A leucine sat in a loop of the target, a SHOCT domain-containing protein from Methanobrevibacter, offering a greasy handhold right beside a positively charged arginine. That loop and a nearby patch of β-strands formed the site for a 63-residue minibinder with three helices. All structures and binding effects described here came from computation, and none was measured.

Target sequence: MGKLSKLGFLINPNGNMPKGDIKSKNIEFDFLGLLIETKDGEENTFNGAIKLDEGSIYVEKRSRLNGKVKDSFDIDYDDINQDDIQRIADNRIQFNLADKNLLLKTLDDDMLNNFEYKLINKLTTGSFEIEEKSQLKEVILNIPEEIRKYHDLYKDGIITEEEFENKKKELLNS

Starting binder: MHFSPGAGYNMLIEMEGMEFTEENFRKELRRVAKADGEEDLTKLERIVKDFYEYAKRLREKLQ

Computed backbone of the complex, before any changes:
Amino acid sequence: MGKLSKLGFLINPNGNMPKGDIKSKNIEFDFLGLLIETKDGEENTFNGAIKLDEGSIYVEKRSRLNGKVKDSFDIDYDDINQDDIQRIADNRIQFNLADKNLLLKTLDDDMLNNFEYKLINKLTTGSFEIEEKSQLKEVILNIPEEIRKYHDLYKDGIITEEEFENKKKELLNS
Amino acid sequence: MHFSPGAGYNMLIEMEGMEFTEENFRKELRRVAKADGEEDLTKLERIVKDFYEYAKRLREKLQ
């Protein structure tokens, strides 16, 4: 936190967040990777960040180079069915929405597995909170390995201290 | 031109299925920059090698 608070880098340490939105810097995203949007036959690729909120899926479409948010939108869980989500490879998930398709690509299969599990649980909601608790146990078992990965990225200067600390906090508090 | 750390991670995704070399990285980075609306590719050339080395280290850590 020391370095990150020094110059306001907490707001925009890597160019991924709007400078005036402090809440954006503290969002714990469930998916980080490439987001390929196909709409009306046109394919556009973004850096994607997706948060599974209580009532909706929050999606940021970011610049591929500087990480600035180009667009954001929400998908209501009531507007999407389990059948609209397809795992098409170990590192790829596709959303078939009413007006567009979203293809998620990543290098982190474990993060994608956790994201998919959380998403499916949200879509099959109702009264079954017990399944989420069981899957949290499995995520917890993988947490030390994920923290080590992100710490090494920080040590090599690939991510900022804020990015590492936010991810570490996310992993330890879930 | 400023590149976020997250851009390095995503360049590795962009290069999935390609041989990871500086020349292929340069080619993909130019393609991505044009698609992202960057019109001044000369600034890109000044940082390609450093950005490639950055992505190379990230790739090594992720494997």
């Amino acid at each position: 936190m020391g370095k990150l608070s020094k110059l306001g880098f907490l707001i925009n340490p890597n160019g991924n967040m709007p400078k005036g939105d402090i809440k954006s810097k503290n969002i714990e995203f469930d998916f980080l990777g490439l987001l390929i949007e196909t709409k009306d036959g046109e394919e556009n690729t973004f850096n994607g960040a997706i948060k599974l909120d209580e009532g909706s899926i929050y999606v940021e479409k970011r610049s591929r180079l500087n990480g600035k948010v180009k667009d954001s939108f929400d998908i209501d869980y009531d507007d999407i069915n389990q059948d609209d989500i397809q795992r098409i490879a170990d590192n790829r998930i596709q959303f078939n929405l009413a007006d567009k398709n979203l293809l998620l690509k990543t290098l982190d299969d474990d993060m994608l597995n956790n994201f998919e599990y959380k998403l499916i649980n949200k879509l099959t909601t109702g009264s079954f909170e017990i399944e989420e608790k069981s899957q949290l146990k499995e995520v917890i078992l993988n947490i030390p390995e994920e923290i080590r990965k992100y710490h090494d990225l920080y040590k090599d200067g690939i991510i900022t201290e804020e990015e590492f600390e936010n991810k570490k906090k996310e992993l330890l508090n879930s | 031109m400023h590149f976020s750390p997250g851009a390095g991670y995503n360049m590795l995704i962009e290069m999935e299925g390609m041989e990871f070399t500086e020349e292929n990285f340069r080619k993909e980075l130019r393609r991505v920059a044009k698609a992202d609306g960057e019109e001044d590719l000369t600034k890109l050339e000044r940082i390609v090698k450093d950005f490639y080395e950055y992505a190379k280290r990230l790739r090594e850590k992720l494997q």

In the starting design, binder residues Phe3, Ala7 and Val32 gathered around that leucine, the target's Leu65, while binder Glu14 paired with the neighbouring Arg64. The binder's first helix laid Tyr9, Asn10 and Ile13 across the strands. Each mutant was built on the running best and compared with it.

Ile13→Gln, in the first helix, was predicted to weaken binding. The isoleucine had nestled among the target's Gly33, Leu34, Lys105, Thr106 and Leu107, whereas the glutamine mutant could not be placed reliably on the target. A polar amide probably made a poor substitute for hydrocarbon between these leucines, and Ile13 stayed.

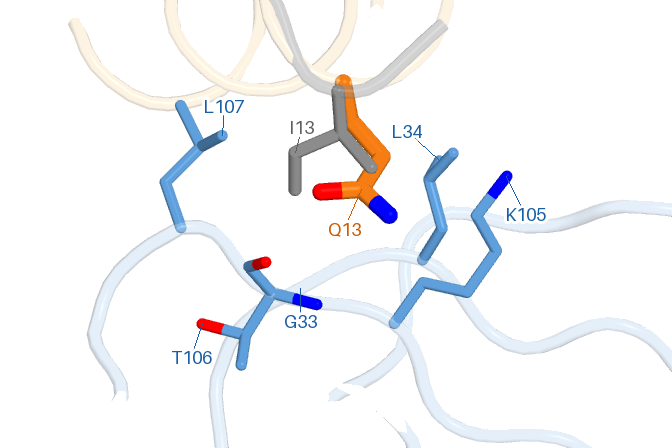
Ile13→Gln overlaid on the earlier pose, with the old side chain in gray, the new one in orange and target residues Gly33, Leu34, Lys105, Thr106 and Leu107 in blue. Only one of the repeated predictions is pictured each time, with dashes for its possible hydrogen bonds; the text counts only contacts that most of the models share.

Asn10→Ile, one helical turn away, ranked far higher. The asparagine had touched the target's Leu34 and hydrogen-bonded to its Asn47. Isoleucine gave up that bond but lay against both residues and also reached target Gly33 and Arg64. The binder shifted, bringing its Met11 and Leu29 onto target Leu65, while its Asp36 traded a salt bridge with target Lys70 for one with Arg64. A snug nonpolar fit seemed worth more here than the hydrogen bond. This mutant became the running best.

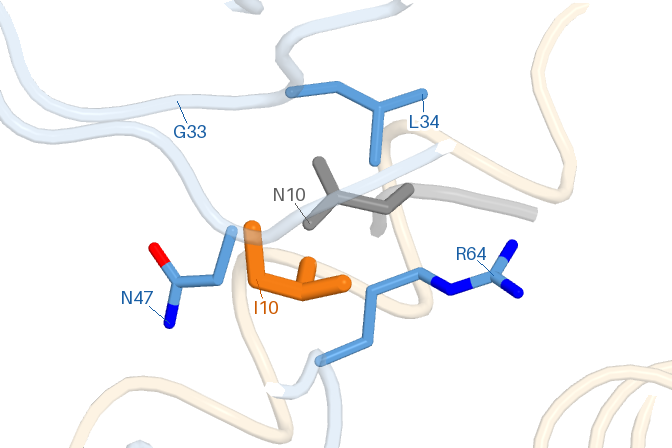
Asn10→Ile with target residues Gly33, Leu34, Asn47 and Arg64.

Ile10→Gly was expected to reduce affinity. With no side chain, the position only grazed the target's Leu34 and Asn47. The binder moved and found some new contacts, but its Met11, Leu29 and Val32 all left target Leu65, suggesting that the isoleucine had helped seat the wider interface.

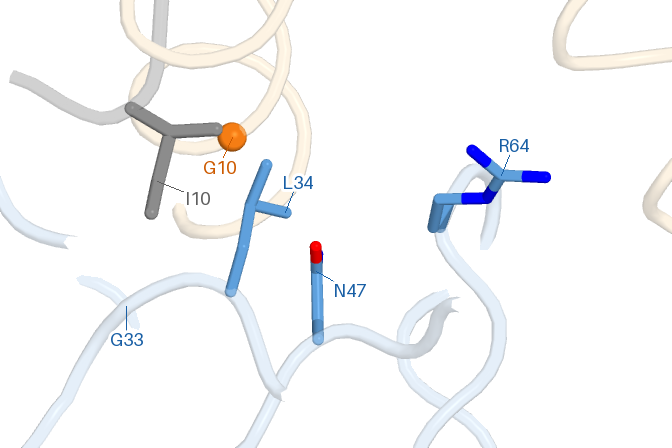
Ile10→Gly beside the target's Gly33, Leu34, Asn47 and Arg64.

The double mutant Ile10→Asn + Asp36→Glu ranked far worse. Asn10 regained its hydrogen bond to target Asn47 but did not reach Arg64. In the second helix, Glu36 kept a hydrogen bond to target Ser63, lost those to the loop's backbone and paired with Lys70 instead of Arg64. Packing around target Leu65 thinned again. Undoing the earlier gain at position 10 was a plausible cause, though the two replacements came together.

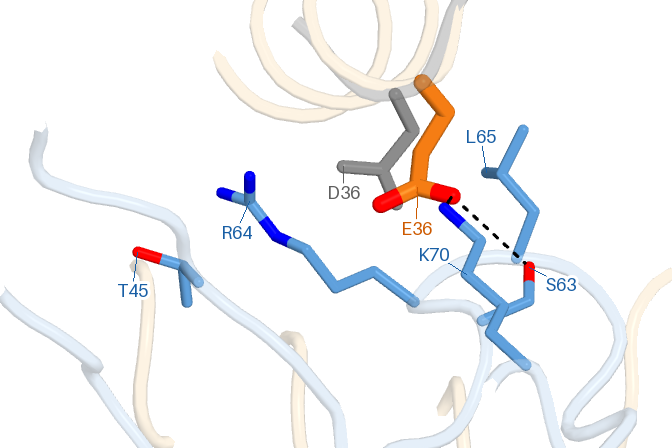
Asp36→Glu near target Ser63, Arg64, Leu65 and Lys70, with the old binder overlaid on the new pose.

With Ile10→Ala, the binder was predicted to bind much more weakly. The methyl group only brushed the target's Leu34, Asn47 and Arg64, and binder Met11 and Leu29 came away from target Leu65. Alanine suits a helix but was apparently too small to fill this space. The contacts did not explain why it fared worse than glycine.

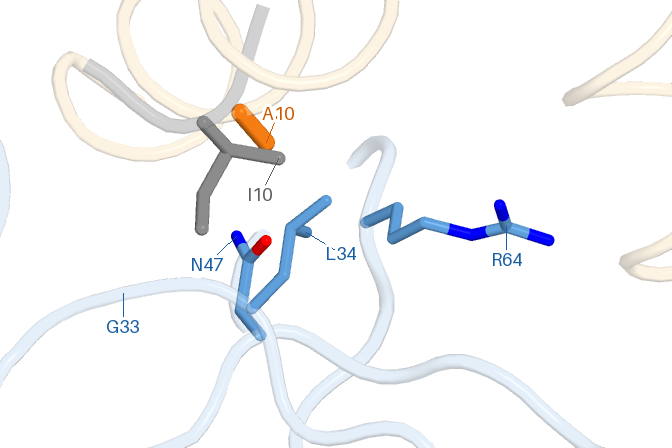
Ile10→Ala with the target's Gly33, Leu34, Asn47 and Arg64.

Tyr9→His + Arg57→Asp ranked far lower. Tyr9 had rested against target Leu107 and hydrogen-bonded to Thr106 and the backbone of Leu107 and Asp108, while Arg57, in the third helix, had touched target Leu4. The mutant had no dependable bound arrangement. Histidine might have fallen short of tyrosine's partners, or the charge reversal at position 57 might have been costly.

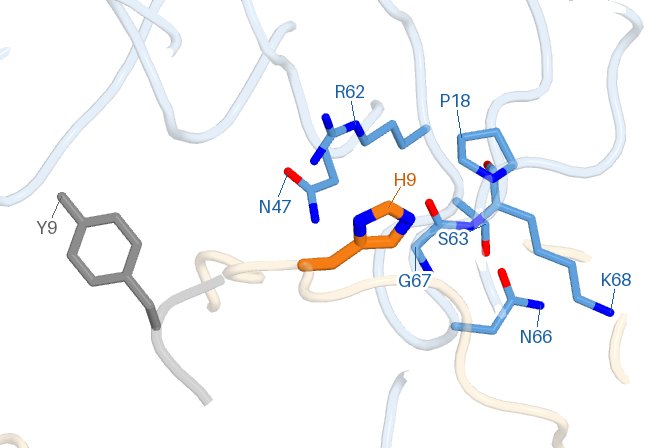
Tyr9→His overlaid on the earlier pose, with target residues including Pro18, Asn47, Arg62 and Asn66.

His2→Val + Val32→Tyr was predicted to weaken binding sharply. His2, in the binder's opening loop, had made only glancing contact, whereas Val32 in the second helix had sat against the target's Arg64 and Leu65. The mutant's placement was uncertain. A bulky ring could have crowded that target loop, but neither replacement was tested alone.

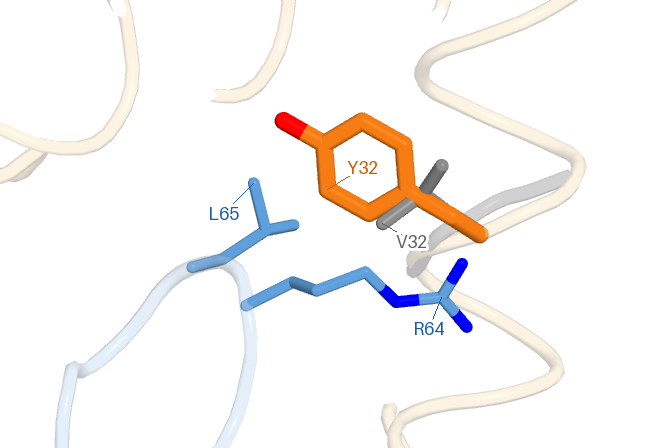
Val32→Tyr overlaid on the earlier pose beside target Arg64 and Leu65.

A large drop in affinity was expected for Ile13→Arg + Glu14→Ile. These first-helix replacements put a charge where Ile13 had fitted between target Leu34 and Leu107, and removed the acid that had paired with target Arg64. No trustworthy complex emerged, and either mismatch could have been responsible.

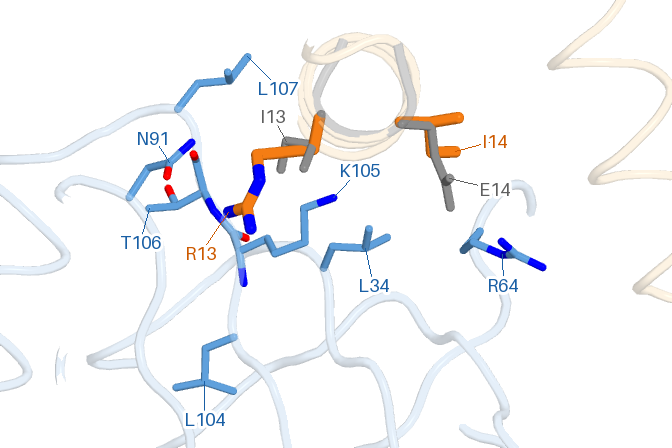
Ile13→Arg + Glu14→Ile overlaid on the earlier pose, with target residues including Leu34, Arg64, Lys105 and Leu107.

His2→Asn + Ala35→Glu ranked about the same as the running best. Position 2 remained at the fringe of the interface. In the second helix, Glu35 formed a salt bridge with target Arg64, which alanine had scarcely reached, and binder Tyr9 picked up target Ile11 as the pose adjusted. Exposed salt bridges often add little, because water already solvates both charges well. Neither replacement was kept.

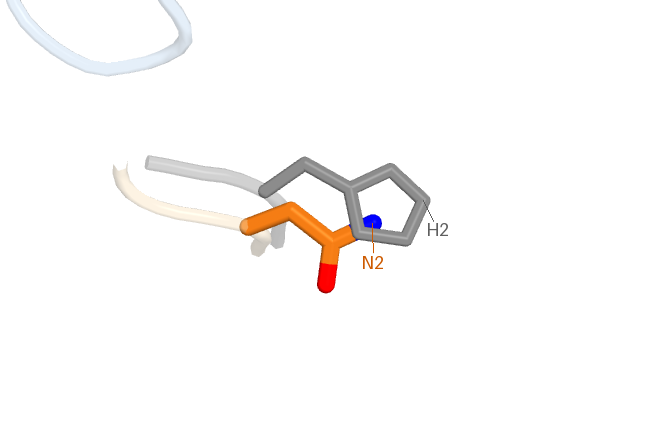
His2→Asn with the old binder overlaid on the new pose and no target residue near enough to draw.

Val32→Ile left predicted binding essentially unchanged. The slightly larger side chain met the same target residues, Arg64 and Leu65, while binder Met11 lost touch with Leu65 and binder Asp36 lost its hydrogen bond to target Ser63. The site seemed to tolerate an extra carbon without rewarding it, and valine remained.

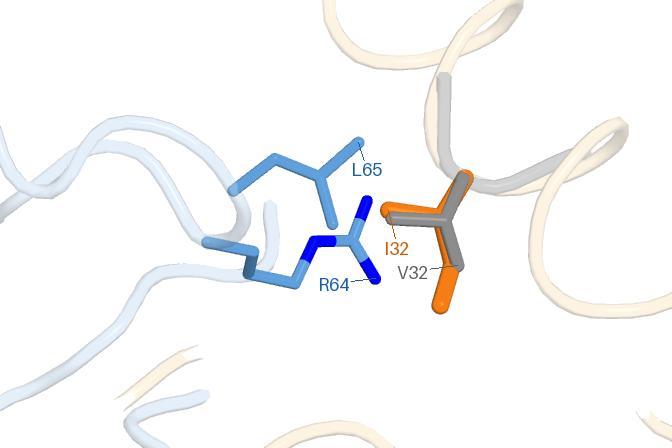
Val32→Ile next to the target's Arg64 and Leu65.

Met1→Val + Ile10→Trp ranked much worse. Neither residue at position 1 held a lasting contact with the target. Tryptophan reached out to target Pro18 and Leu32 but lost Arg64, and the shifted binder gave up the backbone hydrogen bond between its Ser4 and target Leu65, along with Ala7's contact there. The large ring may have levered the binder off the loop, although its effect was not isolated.

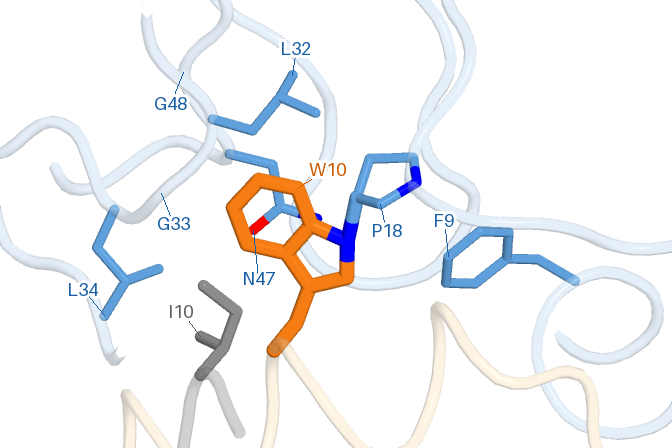
Ile10→Trp among target residues including Pro18, Leu32, Gly33, Leu34 and Asn47.

The mutant Tyr9→Leu + Asp50→Ile was predicted to bind more weakly. Leucine, lacking a hydroxyl, lost tyrosine's hydrogen bonds to target Thr106, Leu107 and Asp108, and touched target Leu4 instead. In the third helix, Ile50 dropped the contact that aspartate had made with target Leu7. The result fitted a role for tyrosine's polar tip, without ruling out a cost at position 50.

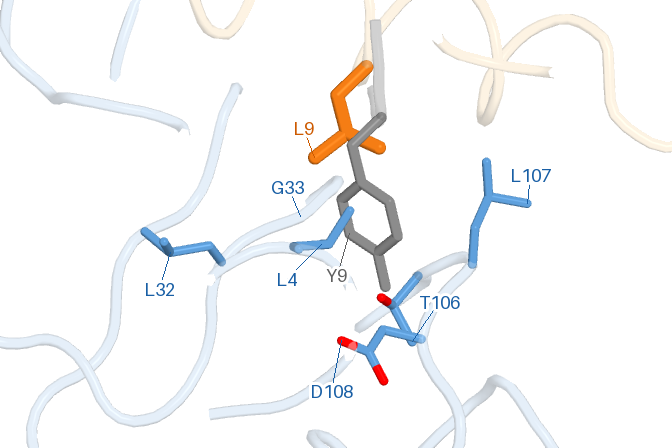
Tyr9→Leu with target residues including Leu4, Thr106, Leu107 and Asp108.

Asp36→Asn + Tyr54→Arg ranked roughly level with the running best. Neutral Asn36 hydrogen-bonded to target Ser63 and Lys70 but lost aspartate's salt bridge to Arg64 and its bonds to the loop backbone. In the third helix, position 54 exchanged target Leu4 and Leu7 for Ile158 and a salt bridge with Glu163. The binder also gained contacts at target Asn14 and Gly15. Gains and losses may have cancelled, and the pair was not carried forward.

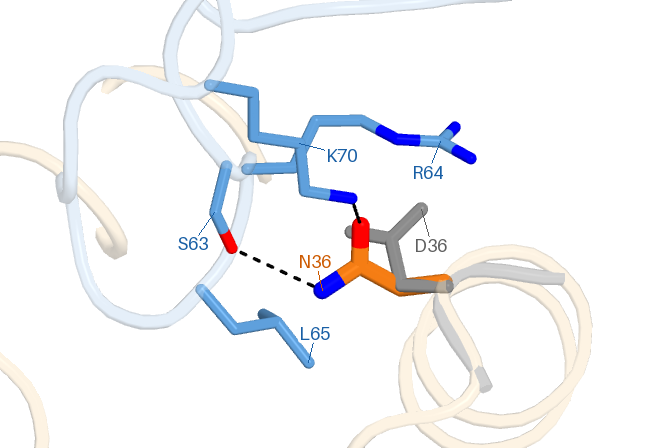
Asp36→Asn near target Ser63, Arg64, Leu65 and Lys70, with the old binder overlaid on the new pose.

Ile10→Ser was expected to reduce affinity greatly. Serine hydrogen-bonded to the target's Asn47 and the backbone of Arg64, but isoleucine's nonpolar contacts vanished, and binder Phe3, Met11 and Leu29 parted from target Leu65. As with asparagine, hydrogen bonding appeared to be poor compensation for lost packing.

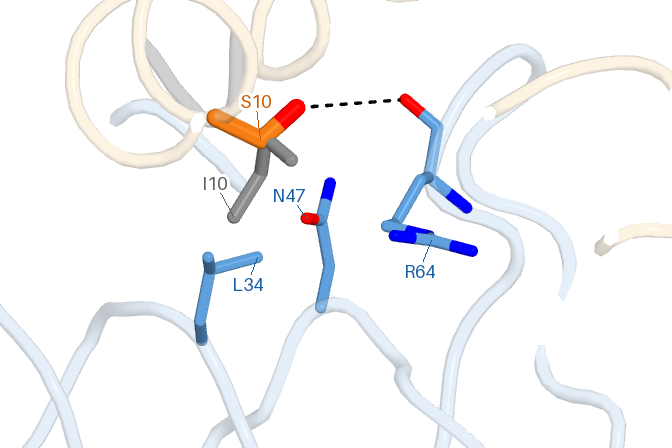
Ile10→Ser beside target Leu34, Asn47 and Arg64, with the old binder overlaid on the new pose.

Ala35→Gly + Ile47→Pro ranked far lower. Ala35 had only skimmed target Arg64 and Ile47 had no consistent target partner, yet the mutant could not be positioned with any certainty. The likely trouble lay in the binder's own fold. Glycine makes a helix more flexible and proline interrupts its backbone hydrogen bonds, and here they landed in the second and third helices.

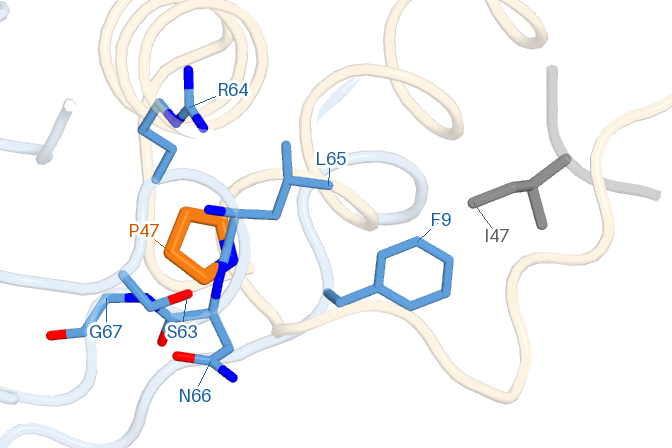
Ile47→Pro overlaid on the earlier pose, with target Phe9 and the loop from Ser63 to Gly67.

Gly6→Glu + Asp36→Glu was predicted to strengthen binding. Gly6, at the start of the first helix, had made no stable contact, but Glu6 hydrogen-bonded to target Asn26 and formed a salt bridge with Arg62. Glu36 lost aspartate's bond to the backbone of target Leu65, kept Ser63 and paired with both Arg64 and Lys70. In the shifted pose, binder Pro5 met target Lys25, and binder Tyr9 exchanged a backbone partner, target Leu107, for Leu32. Long acidic side chains seemed to suit this basic surface, though the credit belonged to the pair. The mutant became the running best, with Ile10 retained.

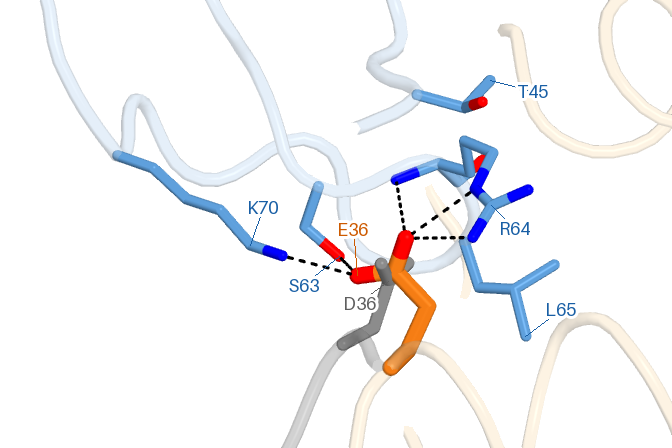
Asp36→Glu with the target's Thr45, Ser63, Arg64, Leu65 and Lys70.

Ile10→Glu ranked far worse than this new running best. Glutamate still touched target Leu34 and Asn47, but it lost Gly33 and Arg64, forming no salt bridge with the arginine. The binder moved, and its Glu6 no longer paired with target Arg62. A charge pressed against Leu34 probably paid a price for shedding water and got little in return.

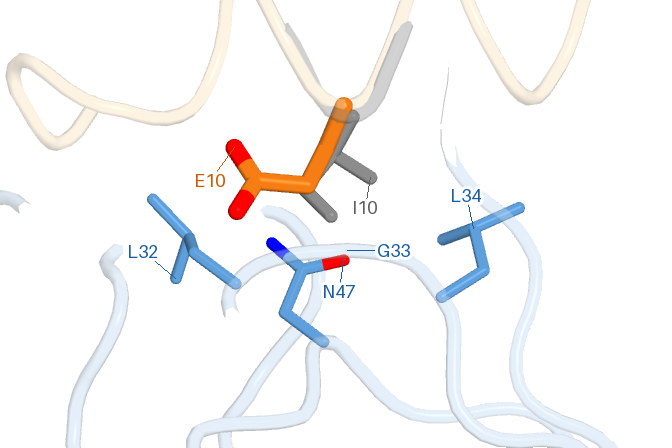
Ile10→Glu near target Leu32, Gly33, Leu34 and Asn47, with the old binder overlaid on the new pose.

The best design overall carried Gly6→Glu + Asn10→Ile + Asp36→Glu. It ranked far higher than the starting binder, and its interface was predicted with confidence.

Final binder: MHFSPEAGYIMLIEMEGMEFTEENFRKELRRVAKAEGEEDLTKLERIVKDFYEYAKRLREKLQ

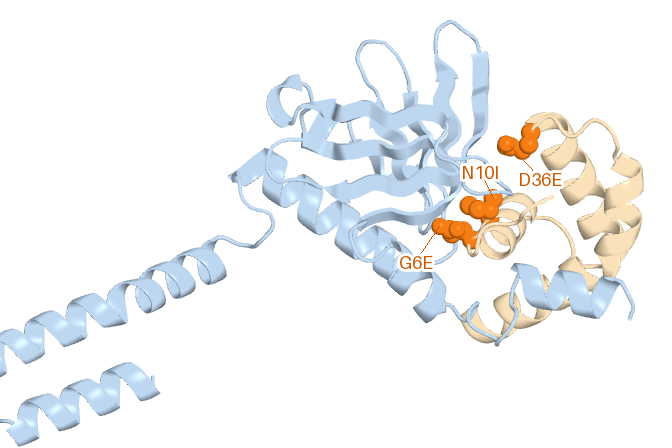
The whole final complex, with the target in pale blue, the binder in pale orange and the side chains that differ from the start as orange spheres.

For this target, the predictions favored a nonpolar centre on the binder's first helix, with Ile10 and Ile13 covering target Gly33 and Leu34. Position 10 gave the clearest lesson: a medium-sized, branched hydrophobic side chain outranked small, polar and charged ones, and the mutant carrying tryptophan also fell well behind. Target Leu65 was surrounded by binder Phe3, Ala7, Met11, Leu29 and Val32, with isoleucine about as good at position 32, and its backbone was hydrogen-bonded to binder Ser4. At position 9, tyrosine offered both a ring and a hydroxyl, though the support for it came only from double mutants.

Around that centre, the predictions favored acidic side chains facing the target's basic ones: binder Glu6 toward Arg62, Glu14 toward Arg64, Glu16 toward Arg92 and Lys105, and Glu36 toward Arg64 and Lys70. Their individual worth was not established, and an added salt bridge did not always raise the rank. The computed results argued against trading central packing for hydrogen bonds or charges and, less directly, against bulky rings at positions 10 and 32 and helix-breaking residues within the second and third helices.